# Side-chain edits in a nanobody against a methylated-DNA–[protein]-cysteine S-methyltransferase

The target was methylated-DNA–[protein]-cysteine S-methyltransferase from unclassified Candidatus Omnitrophota, possibly a single domain of it.

Target sequence: MFEVPQQPVFFDFVKTPFGVFRIGATQTGVASIDFPRRWRVPKFRDKATRQVRGILKRTKDYLKYFSSRKSSPRNEPQIDWHFFTSFEERILRTLKKVPSGSVISYSALAKRAGIPRGARAVGNALNRNPIPILIPCHRVIRKNQDLGGYRMGHHWKQKLLKLEGFEVKV

Starting nanobody, numbered sequentially along the chain: QVQLVESGGGLVQAGGSLRLSCAASGITFSISDLAWYRQDPGKQRALVARIDSGGITDYDDSVKGRFTISRDNAKNTVHLQMNSLKPEDTAVYYCNAKAGFPRGIYWGQGTQVTVSS

Backbone model:
Amino acid sequence: MFEVPQQPVFFDFVKTPFGVFRIGATQTGVASIDFPRRWRVPKFRDKATRQVRGILKRTKDYLKYFSSRKSSPRNEPQIDWHFFTSFEERILRTLKKVPSGSVISYSALAKRAGIPRGARAVGNALNRNPIPILIPCHRVIRKNQDLGGYRMGHHWKQKLLKLEGFEVKV
Amino acid sequence: QVQLVESGGGLVQAGGSLRLSCAASGITFSISDLAWYRQDPGKQRALVARIDSGGITDYDDSVKGRFTISRDNAKNTVHLQMNSLKPEDTAVYYCNAKAGFPRGIYWGQGTQVTVSS
């Protein structure tokens, strides 16, 4: 991103069987997905453009569909990559290619992304992923089927993998 | 707190050189994308040069061959060597970092470069 691209982020909330997620989007795409917790949901929302409202709606539909044990919907919301470093974008775009029901090790992801450094740098980038689920960092595990870390907690990582039909030995 | 502090601006005659420096603190510099932007009077900020964490550089066509961006990860600094300066290069120059931690896009205060004919 070589311009001065200060786009406002608009937030909304979506009820799912897992609880209420907070989602954020810009005119370019999804900027964040925040896992359920005690949200203070405002009665008034910021006025978003039609384009931003469309992205938020697609994101809500995606999360509802995903949470109800269905496969990923065909009309995934686009992601705003503007806030990602070149390093993060390379890793996370590569990760998006790992399909539901599959996993990849940290070192294998690093190798596939063409990163000369090893799994530690990849792990740091995954830990800072602001758009979990849509960017499926939960699908990255250690080689011995050890789950490894997950910013939202081990329970969430295990739940998401189980939902996708992957059985994890803990 | 994140800080980007530019230095090295000033007044120079056309054909001269300046070296801009930007000292970064409060970010993980080695994995960040760094850039220099400039803002002409009455215009939006425009990219001059960028350098990613792997050292890959890119330049606006108007400065290619005259300006060189570099980074020193040991000192957390990014530099812009500006040679063969023209009056058209007169602008406020801003250091920019796109950081993975803390995530965000950060700007310096700007440093004035004035090239006299």
């Amino acid at each position: 991103m070589f311009e001065v691209p200060q786009q406002p982020v608009f937030f909304d909330f979506v009820k799912t069987p897992f609880g209420v997620f907070r989602i954020g989007a810009t005119q370019t795409g999804v900027a964040s997905i925040d896992f359920p917790r005690r949200w203070r949901v405002p009665k008034f929302r910021d006025k978003a453009t039609r384009q931003v409202r469309g992205i938020l709606k697609r994101t809500k539909d995606y999360l509802k569909y995903f949470s109800s044990r269905k496969s990923s919907p065909r009309n995934e919301p686009q992601i705003d990559w503007h806030f990602f470093t070149s390093f993060e974008e390379r890793i996370l775009r590569t990760l998006k290619k790992v399909p539901s029901g599959s996993v990849i090790s940290y070192s294998a992801l690093a190798k596939r992304a063409g990163i000369p450094r090893g799994a530690r740098a990849v792990g740091n980038a995954l830990n800072r992923n602001p758009i979990p689920i849509l960017i499926p960092c939960h699908r990255v595990i250690r080689k011995n089927q050890d789950l490894g870390g997950y910013r939202m907690g081990h329970h969430w990582k295990q739940k998401l993998l189980k939902l996708e039909g992957f059985e994890v030995k803990v | 707190q994140v800080q980007l502090v530019e230095s090295g601006g000033g007044l120079v005659q056309a054909g001269g050189s300046l070296r801009l420096s930007c000292a970064a603190s409060g970010i993980t510099f080695s994995i960040s994308d760094l850039a220099w932007y400039r803002q002409d009077p009455g215009k939006q900020r425009a990219l001059v040069a960028r350098i990613d964490s792997g050292g890959i550089t890119d330049y606006d066509d108007s400065v290619k061959g005259r300006f060189t961006i570099s980074r020193d990860n040991a000192k957390n600094t990014v530099h812009l060597q500006m040679n063969s300066l023209k009056p058209e290069d007169t602008a406020v120059y801003y250091c920019n970092a796109k950081a993975g931690f803390p995530r965000g896009i950060y700007w310096g205060q700007g440093t004035q470069v004035t090239v006299s004919s």

All structures and outcomes described here were computed, and no affinity was measured.

## I31L

Once I31L was in the sequence, predicted affinity was higher. In CDR1, Ile31 had only grazed the target's Thr85 and Arg128, whereas leucine settled against its Phe87. Moving the side-chain branch outward may have suited that aromatic ring in this setting. The edit was carried forward.

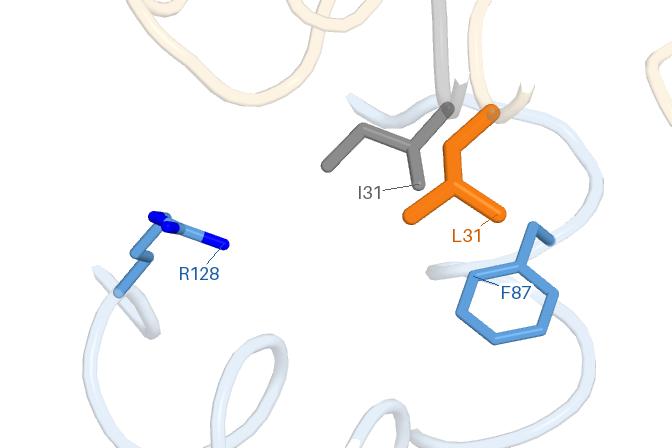
I31L near target Phe87 and Arg128, with the old side chain gray, the new one orange and target residues blue. Throughout, dashed lines are the polar contacts of just the one model drawn; the text goes by what most predictions agree on, which may be fewer bonds.

## G54D+G100S

For G54D+G100S, predicted binding went up. Gly54 in CDR2 had no steady partner, but aspartate formed salt bridges with the target's Arg90 and Arg117 and rested against its Pro116. Ser100 in CDR3, like the glycine before it, brushed target Thr85, Glu88 and Arg128.

Framework Arg45 and Ala46 also engaged target Glu3 and Phe2, respectively, while binder Asp33 lost its packing against target Ser86. An acid beside two arginines was chemically reasonable, but neither edit was tested alone. Both were kept.

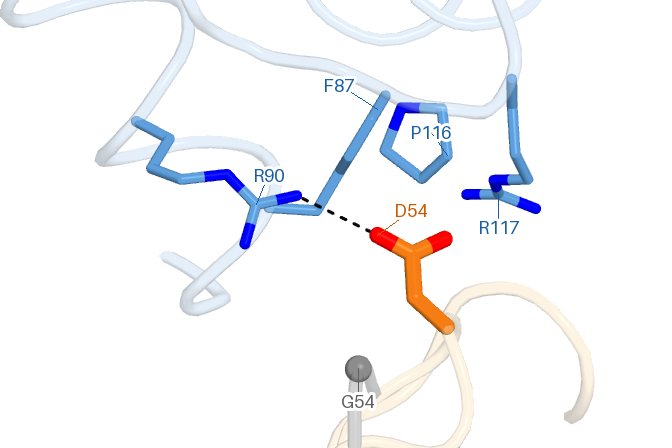
G54D with target Phe87, Arg90, Pro116 and Arg117.

## R50P

The R50P variant was expected to bind far more weakly than the best design so far. Arg50 in CDR2 had only skimmed the target's Met1, and proline had no steady contact. The pose shifted: Ser100 gained hydrogen bonds to target Thr85 and Glu88, but framework Tyr37, Arg45 and Leu47 lost interactions with target Glu3 and Met1. Proline, which lacks a backbone NH, may have distorted the supporting strand. It was discarded.

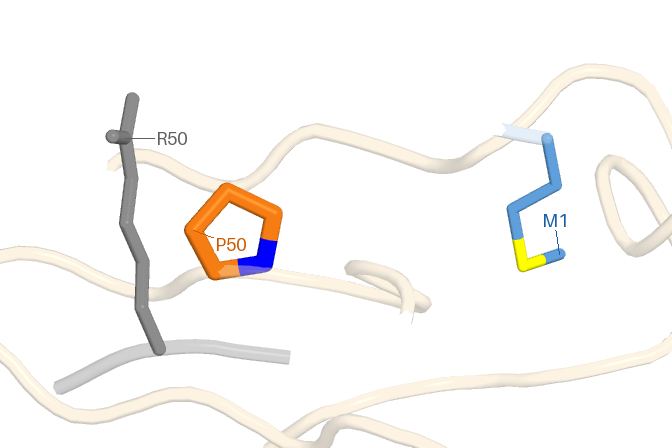
R50P beside target Met1.

## D33H+K98Y

When D33H+K98Y was introduced, modelled binding weakened sharply, and the binder could not be placed reliably. Asp33 in CDR1 had lain against the target's Thr85 and hydrogen-bonded to both the backbone and side chain of its Ser86. Lys98 in CDR3 had bonded to the backbone of target His82. Rings probably reproduced these polar contacts poorly, though the loss could not be divided between the edits. Neither was kept.

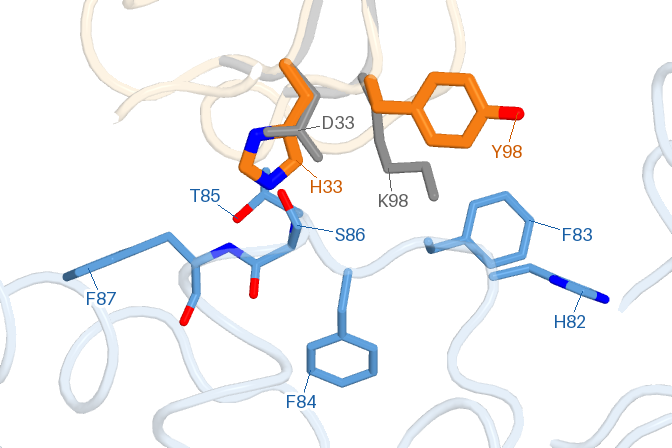
D33H+K98Y laid onto the earlier pose, with target His82 through Phe87.

## F101I

With F101I, predicted affinity improved over the best design so far. Both side chains lay against the target's Arg128, so this CDR3 contact needed no aromatic ring. Binder Asp52 gained a salt bridge with target Arg90, while binder Ile105 lost contact with target Phe83. The smaller residue may have let the loops settle differently, although the contacts gave no clear cause. Ile101 was retained.

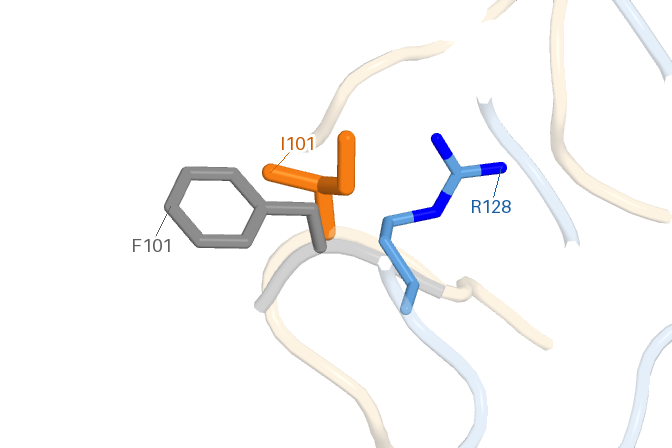
F101I against target Arg128.

## F29V+S32A

Once F29V+S32A was in place, predicted affinity was essentially unchanged. Neither CDR1 position touched the target steadily before or after, which probably explained the tolerance for smaller side chains. The pair was not adopted.

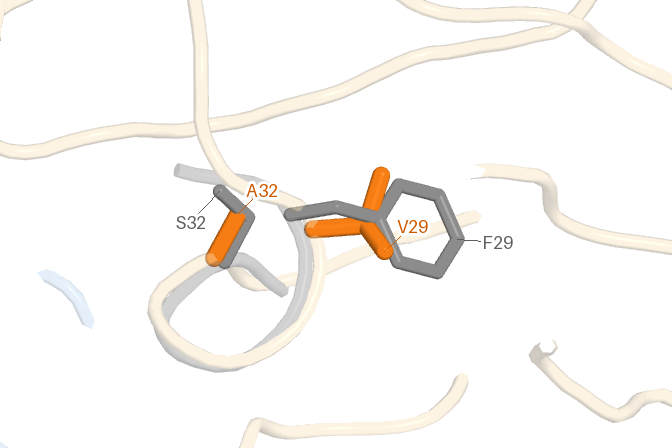
F29V+S32A, with no target residue close enough to draw.

## A99H

For A99H, computed binding dropped steeply, leaving no dependable pose. Ala99 in CDR3 had made only slight contact with the target's Thr85. An imidazole ring may have been too large there, crowding either the target or the binder's own loop. Alanine stayed.

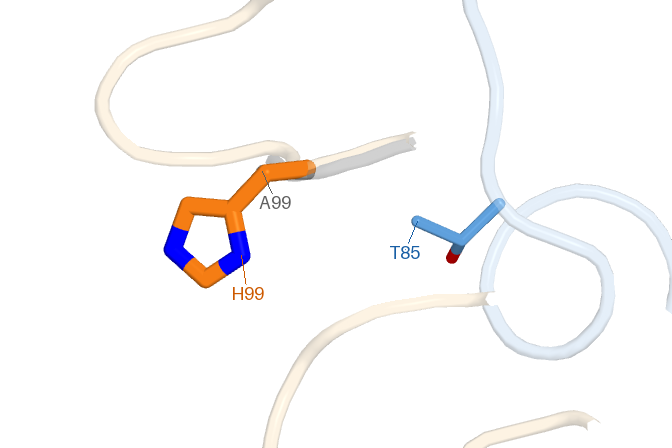
A99H near target Thr85.

## S32A+L34M

The S32A+L34M variant was expected to stay level with the best design so far. These CDR1 positions had no steady target partner in either form, and methionine preserved the hydrophobic character of leucine. The edits were set aside.

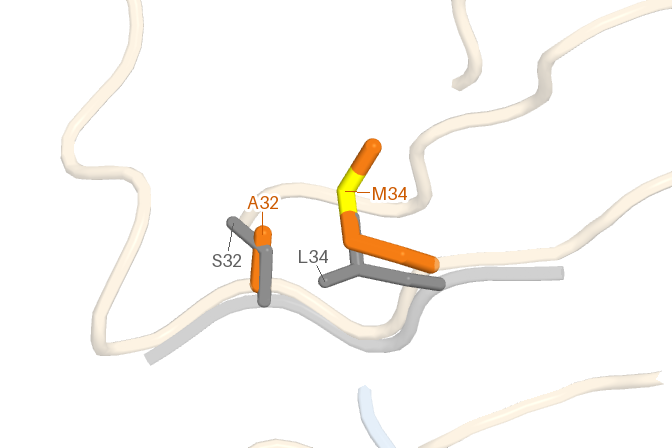
S32A+L34M, with no target residue within drawing range.

## L31I+D54E

When L31I+D54E was introduced, predicted binding improved. By this step, Leu31 only grazed the target's Thr85 and Arg128, and the restored isoleucine fitted against that arginine. Asp54 had retained only its bridge to target Arg90. The longer glutamate paired with Arg117 instead and lay against target Phe87.

Binder Ser100 gained a hydrogen bond to target Glu88, while binder Asp52 lost its bridge to Arg90. Both edits were kept, without separate credit. The reversal suggested that the preference at position 31 depended on its surroundings.

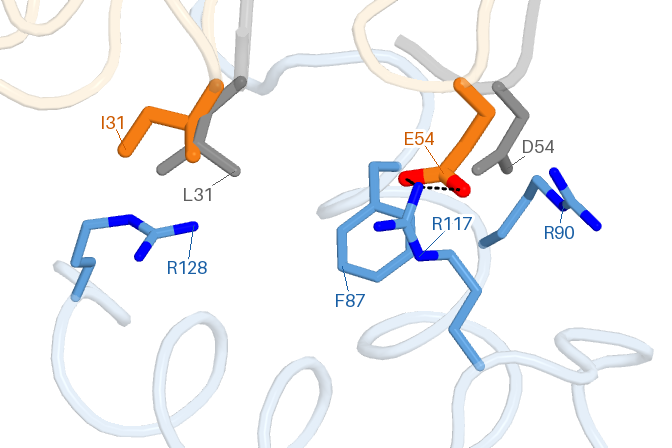
L31I+D54E with target Phe87, Arg90, Arg117 and Arg128.

## R50Y+R103N

With R50Y+R103N, predicted affinity fell far below that of the best design so far, and no trustworthy complex emerged. Arg50 had merely brushed the target's Met1. Arg103 in CDR3, however, had hydrogen-bonded to the backbones of target Phe83 and Arg128, paired with Glu88 and rested on Pro130, despite the nearby positive charge of Arg128. Short, neutral asparagine was unlikely to span that network, but tyrosine may also have contributed. Both were dropped.

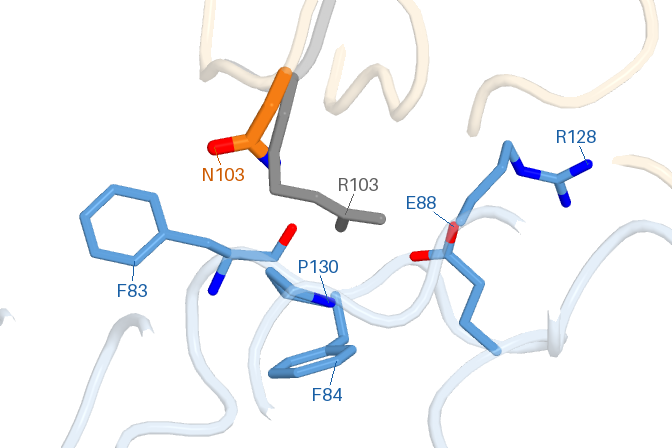
R103N laid onto the earlier pose, with target Phe83, Phe84, Glu88, Arg128 and Pro130.

## S53N

Once S53N was in the sequence, predicted affinity was much lower. Ser53 in CDR2 had lightly touched the target's Phe87, and asparagine pressed more fully against it. The added contact did not explain the loss, though a larger polar group may have fitted poorly beside the ring. Serine remained.

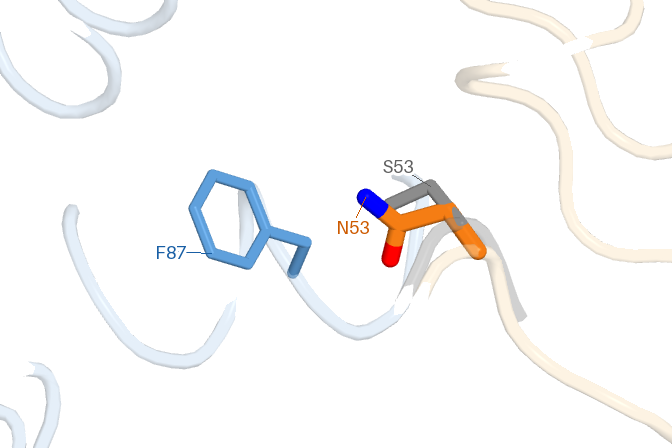
S53N beside target Phe87.

## E54L

For E54L, modelled binding stayed about where it was. Leucine preserved the contact with the target's Phe87 but gave up the salt bridge to its Arg117. Either the bridge contributed little or better hydrophobic packing compensated for it. Glu54 was retained.

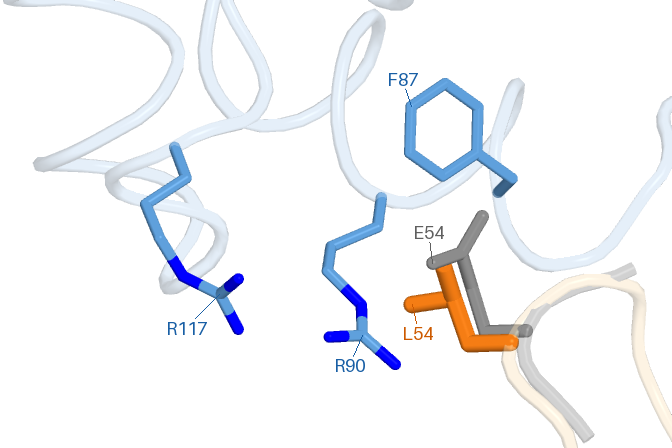
E54L with target Phe87, Arg90 and Arg117.

## D33E

The D33E variant was expected to bind more weakly than the best design so far. Glutamate kept the packing against the target's Thr85 and the hydrogen bonds to its Ser86, and binder Lys98 gained contact with Thr85. The contacts thus left the decline unexplained, although the extra methylene may have strained the same bonds. Aspartate stayed.

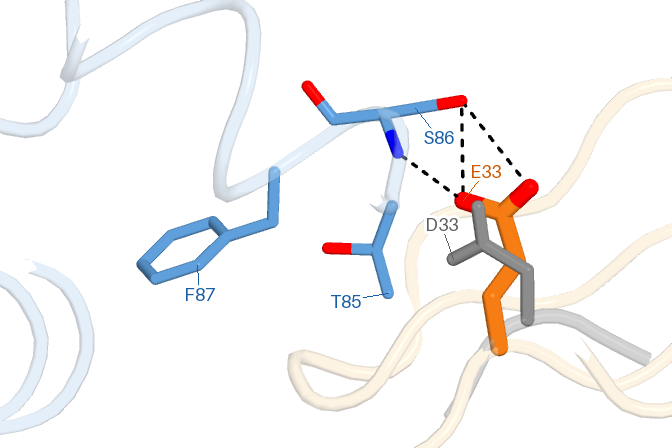
D33E with target Thr85, Ser86 and Phe87.

## I31L+I105T

When I31L+I105T was introduced, predicted binding weakened. Leu31 gave up the close fit against the target's Arg128, only skimming it and Thr85. In CDR3, Ile105 had rested on target His82, whereas the smaller, polar threonine just grazed His82 and Gln6. Binder Ser100 also lost its bond to target Glu88. Looser packing at either position could have been responsible, and neither edit was kept.

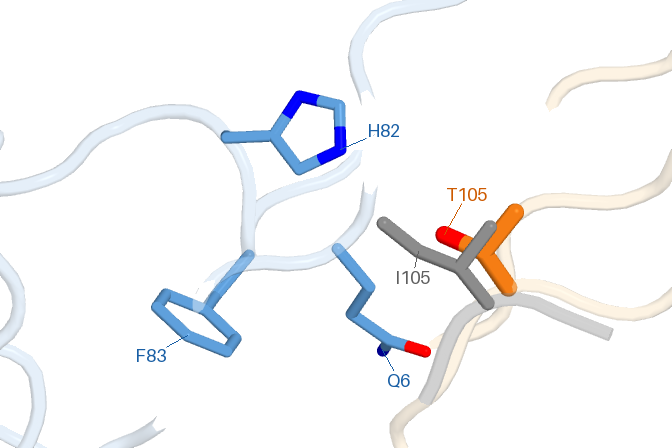
I105T near target Gln6, His82 and Phe83.

## I101V

With I101V, predicted affinity held at about the level of the best design so far. The shorter valine made only marginal contact with the target's Arg128, but binder Arg103 also no longer sat close to that like charge. These effects may have offset each other. The edit was not adopted.

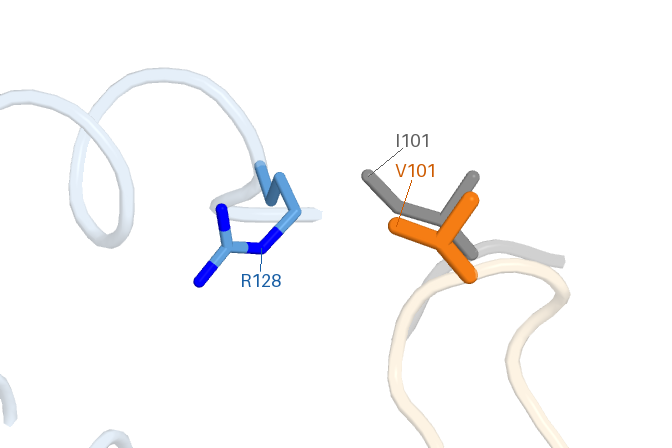
I101V near target Arg128.

## I101L

Once I101L was in place, predicted affinity was again about the same. Leucine lay against the target's Arg128 as isoleucine had, suggesting that the branching of this aliphatic side chain mattered little. Ile101 remained.

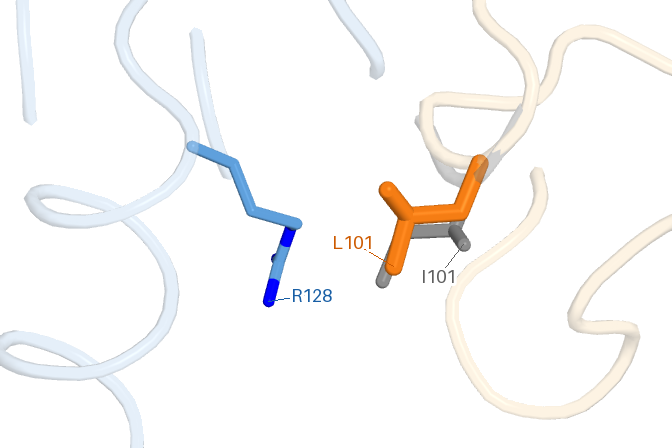
I101L against target Arg128.

## K98Q

For K98Q, computed binding fell sharply, and the binder had no reliable placement. Lys98 had hydrogen-bonded to the backbone of the target's His82 and lain along its Phe84. Glutamine can donate hydrogen bonds but is shorter and uncharged, so the reach or charge of lysine probably mattered. This agreed with the earlier variant containing Tyr98. Lysine was kept.

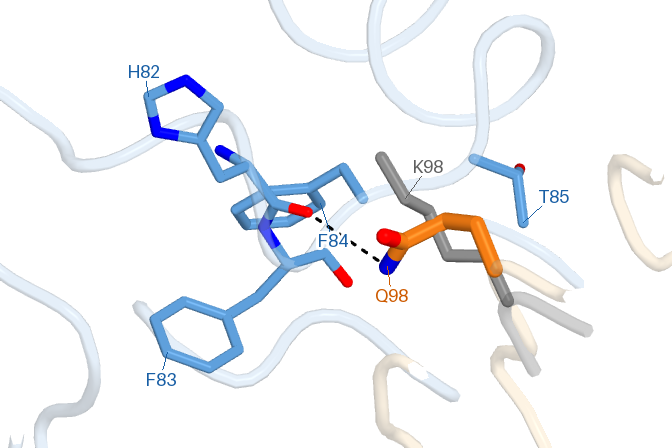
K98Q with target His82, Phe83, Phe84 and Thr85.

## The resulting design

The best design overall came from the L31I+D54E step and differed from the start by G54E+G100S+F101I. It had a confidently modelled interface and was predicted to bind far better than the starting nanobody.

Final sequence: QVQLVESGGGLVQAGGSLRLSCAASGITFSISDLAWYRQDPGKQRALVARIDSEGITDYDDSVKGRFTISRDNAKNTVHLQMNSLKPEDTAVYYCNAKASIPRGIYWGQGTQVTVSS

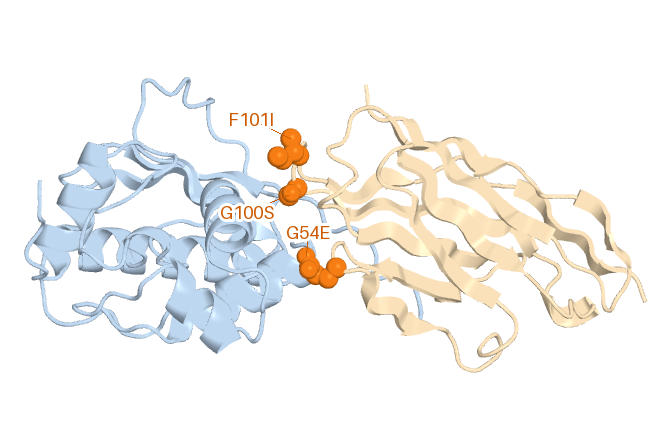
The final complex, with the target pale blue, the binder pale orange and side chains that differ from the start as orange spheres.

## What the predictions favor against this target

The predictions favor precisely sized polar side chains along the target's His82–Glu88 stretch. Binder Lys98 reaches the His82 backbone, Asp33 bonds to Ser86, and Arg103 links Glu88 with the Phe83 and Arg128 backbones. Ser100 adds hydrogen bonds to Glu88 and Arg128. The evidence is most direct for Lys98 and Asp33, since Arg103 was only changed in a pair.

Around this core, they favor aliphatic packing: Ile31 and an isoleucine, leucine or valine at position 101 by target Arg128, and Ile105 against target His82. Position 54 accepts glutamate or leucine against target Phe87. Framework Tyr37, Arg45, Ala46, Leu47 and Trp107 hold the target's first three residues, while the edits tried at binder positions 29, 32 and 34 made little difference.

The predictions argue against proline at binder position 50, enlarging Ser53 or Ala99, lengthening Asp33 and replacing Lys98. Several of these residues touched the target only lightly, so sparse contact did not mean that a position was free to change.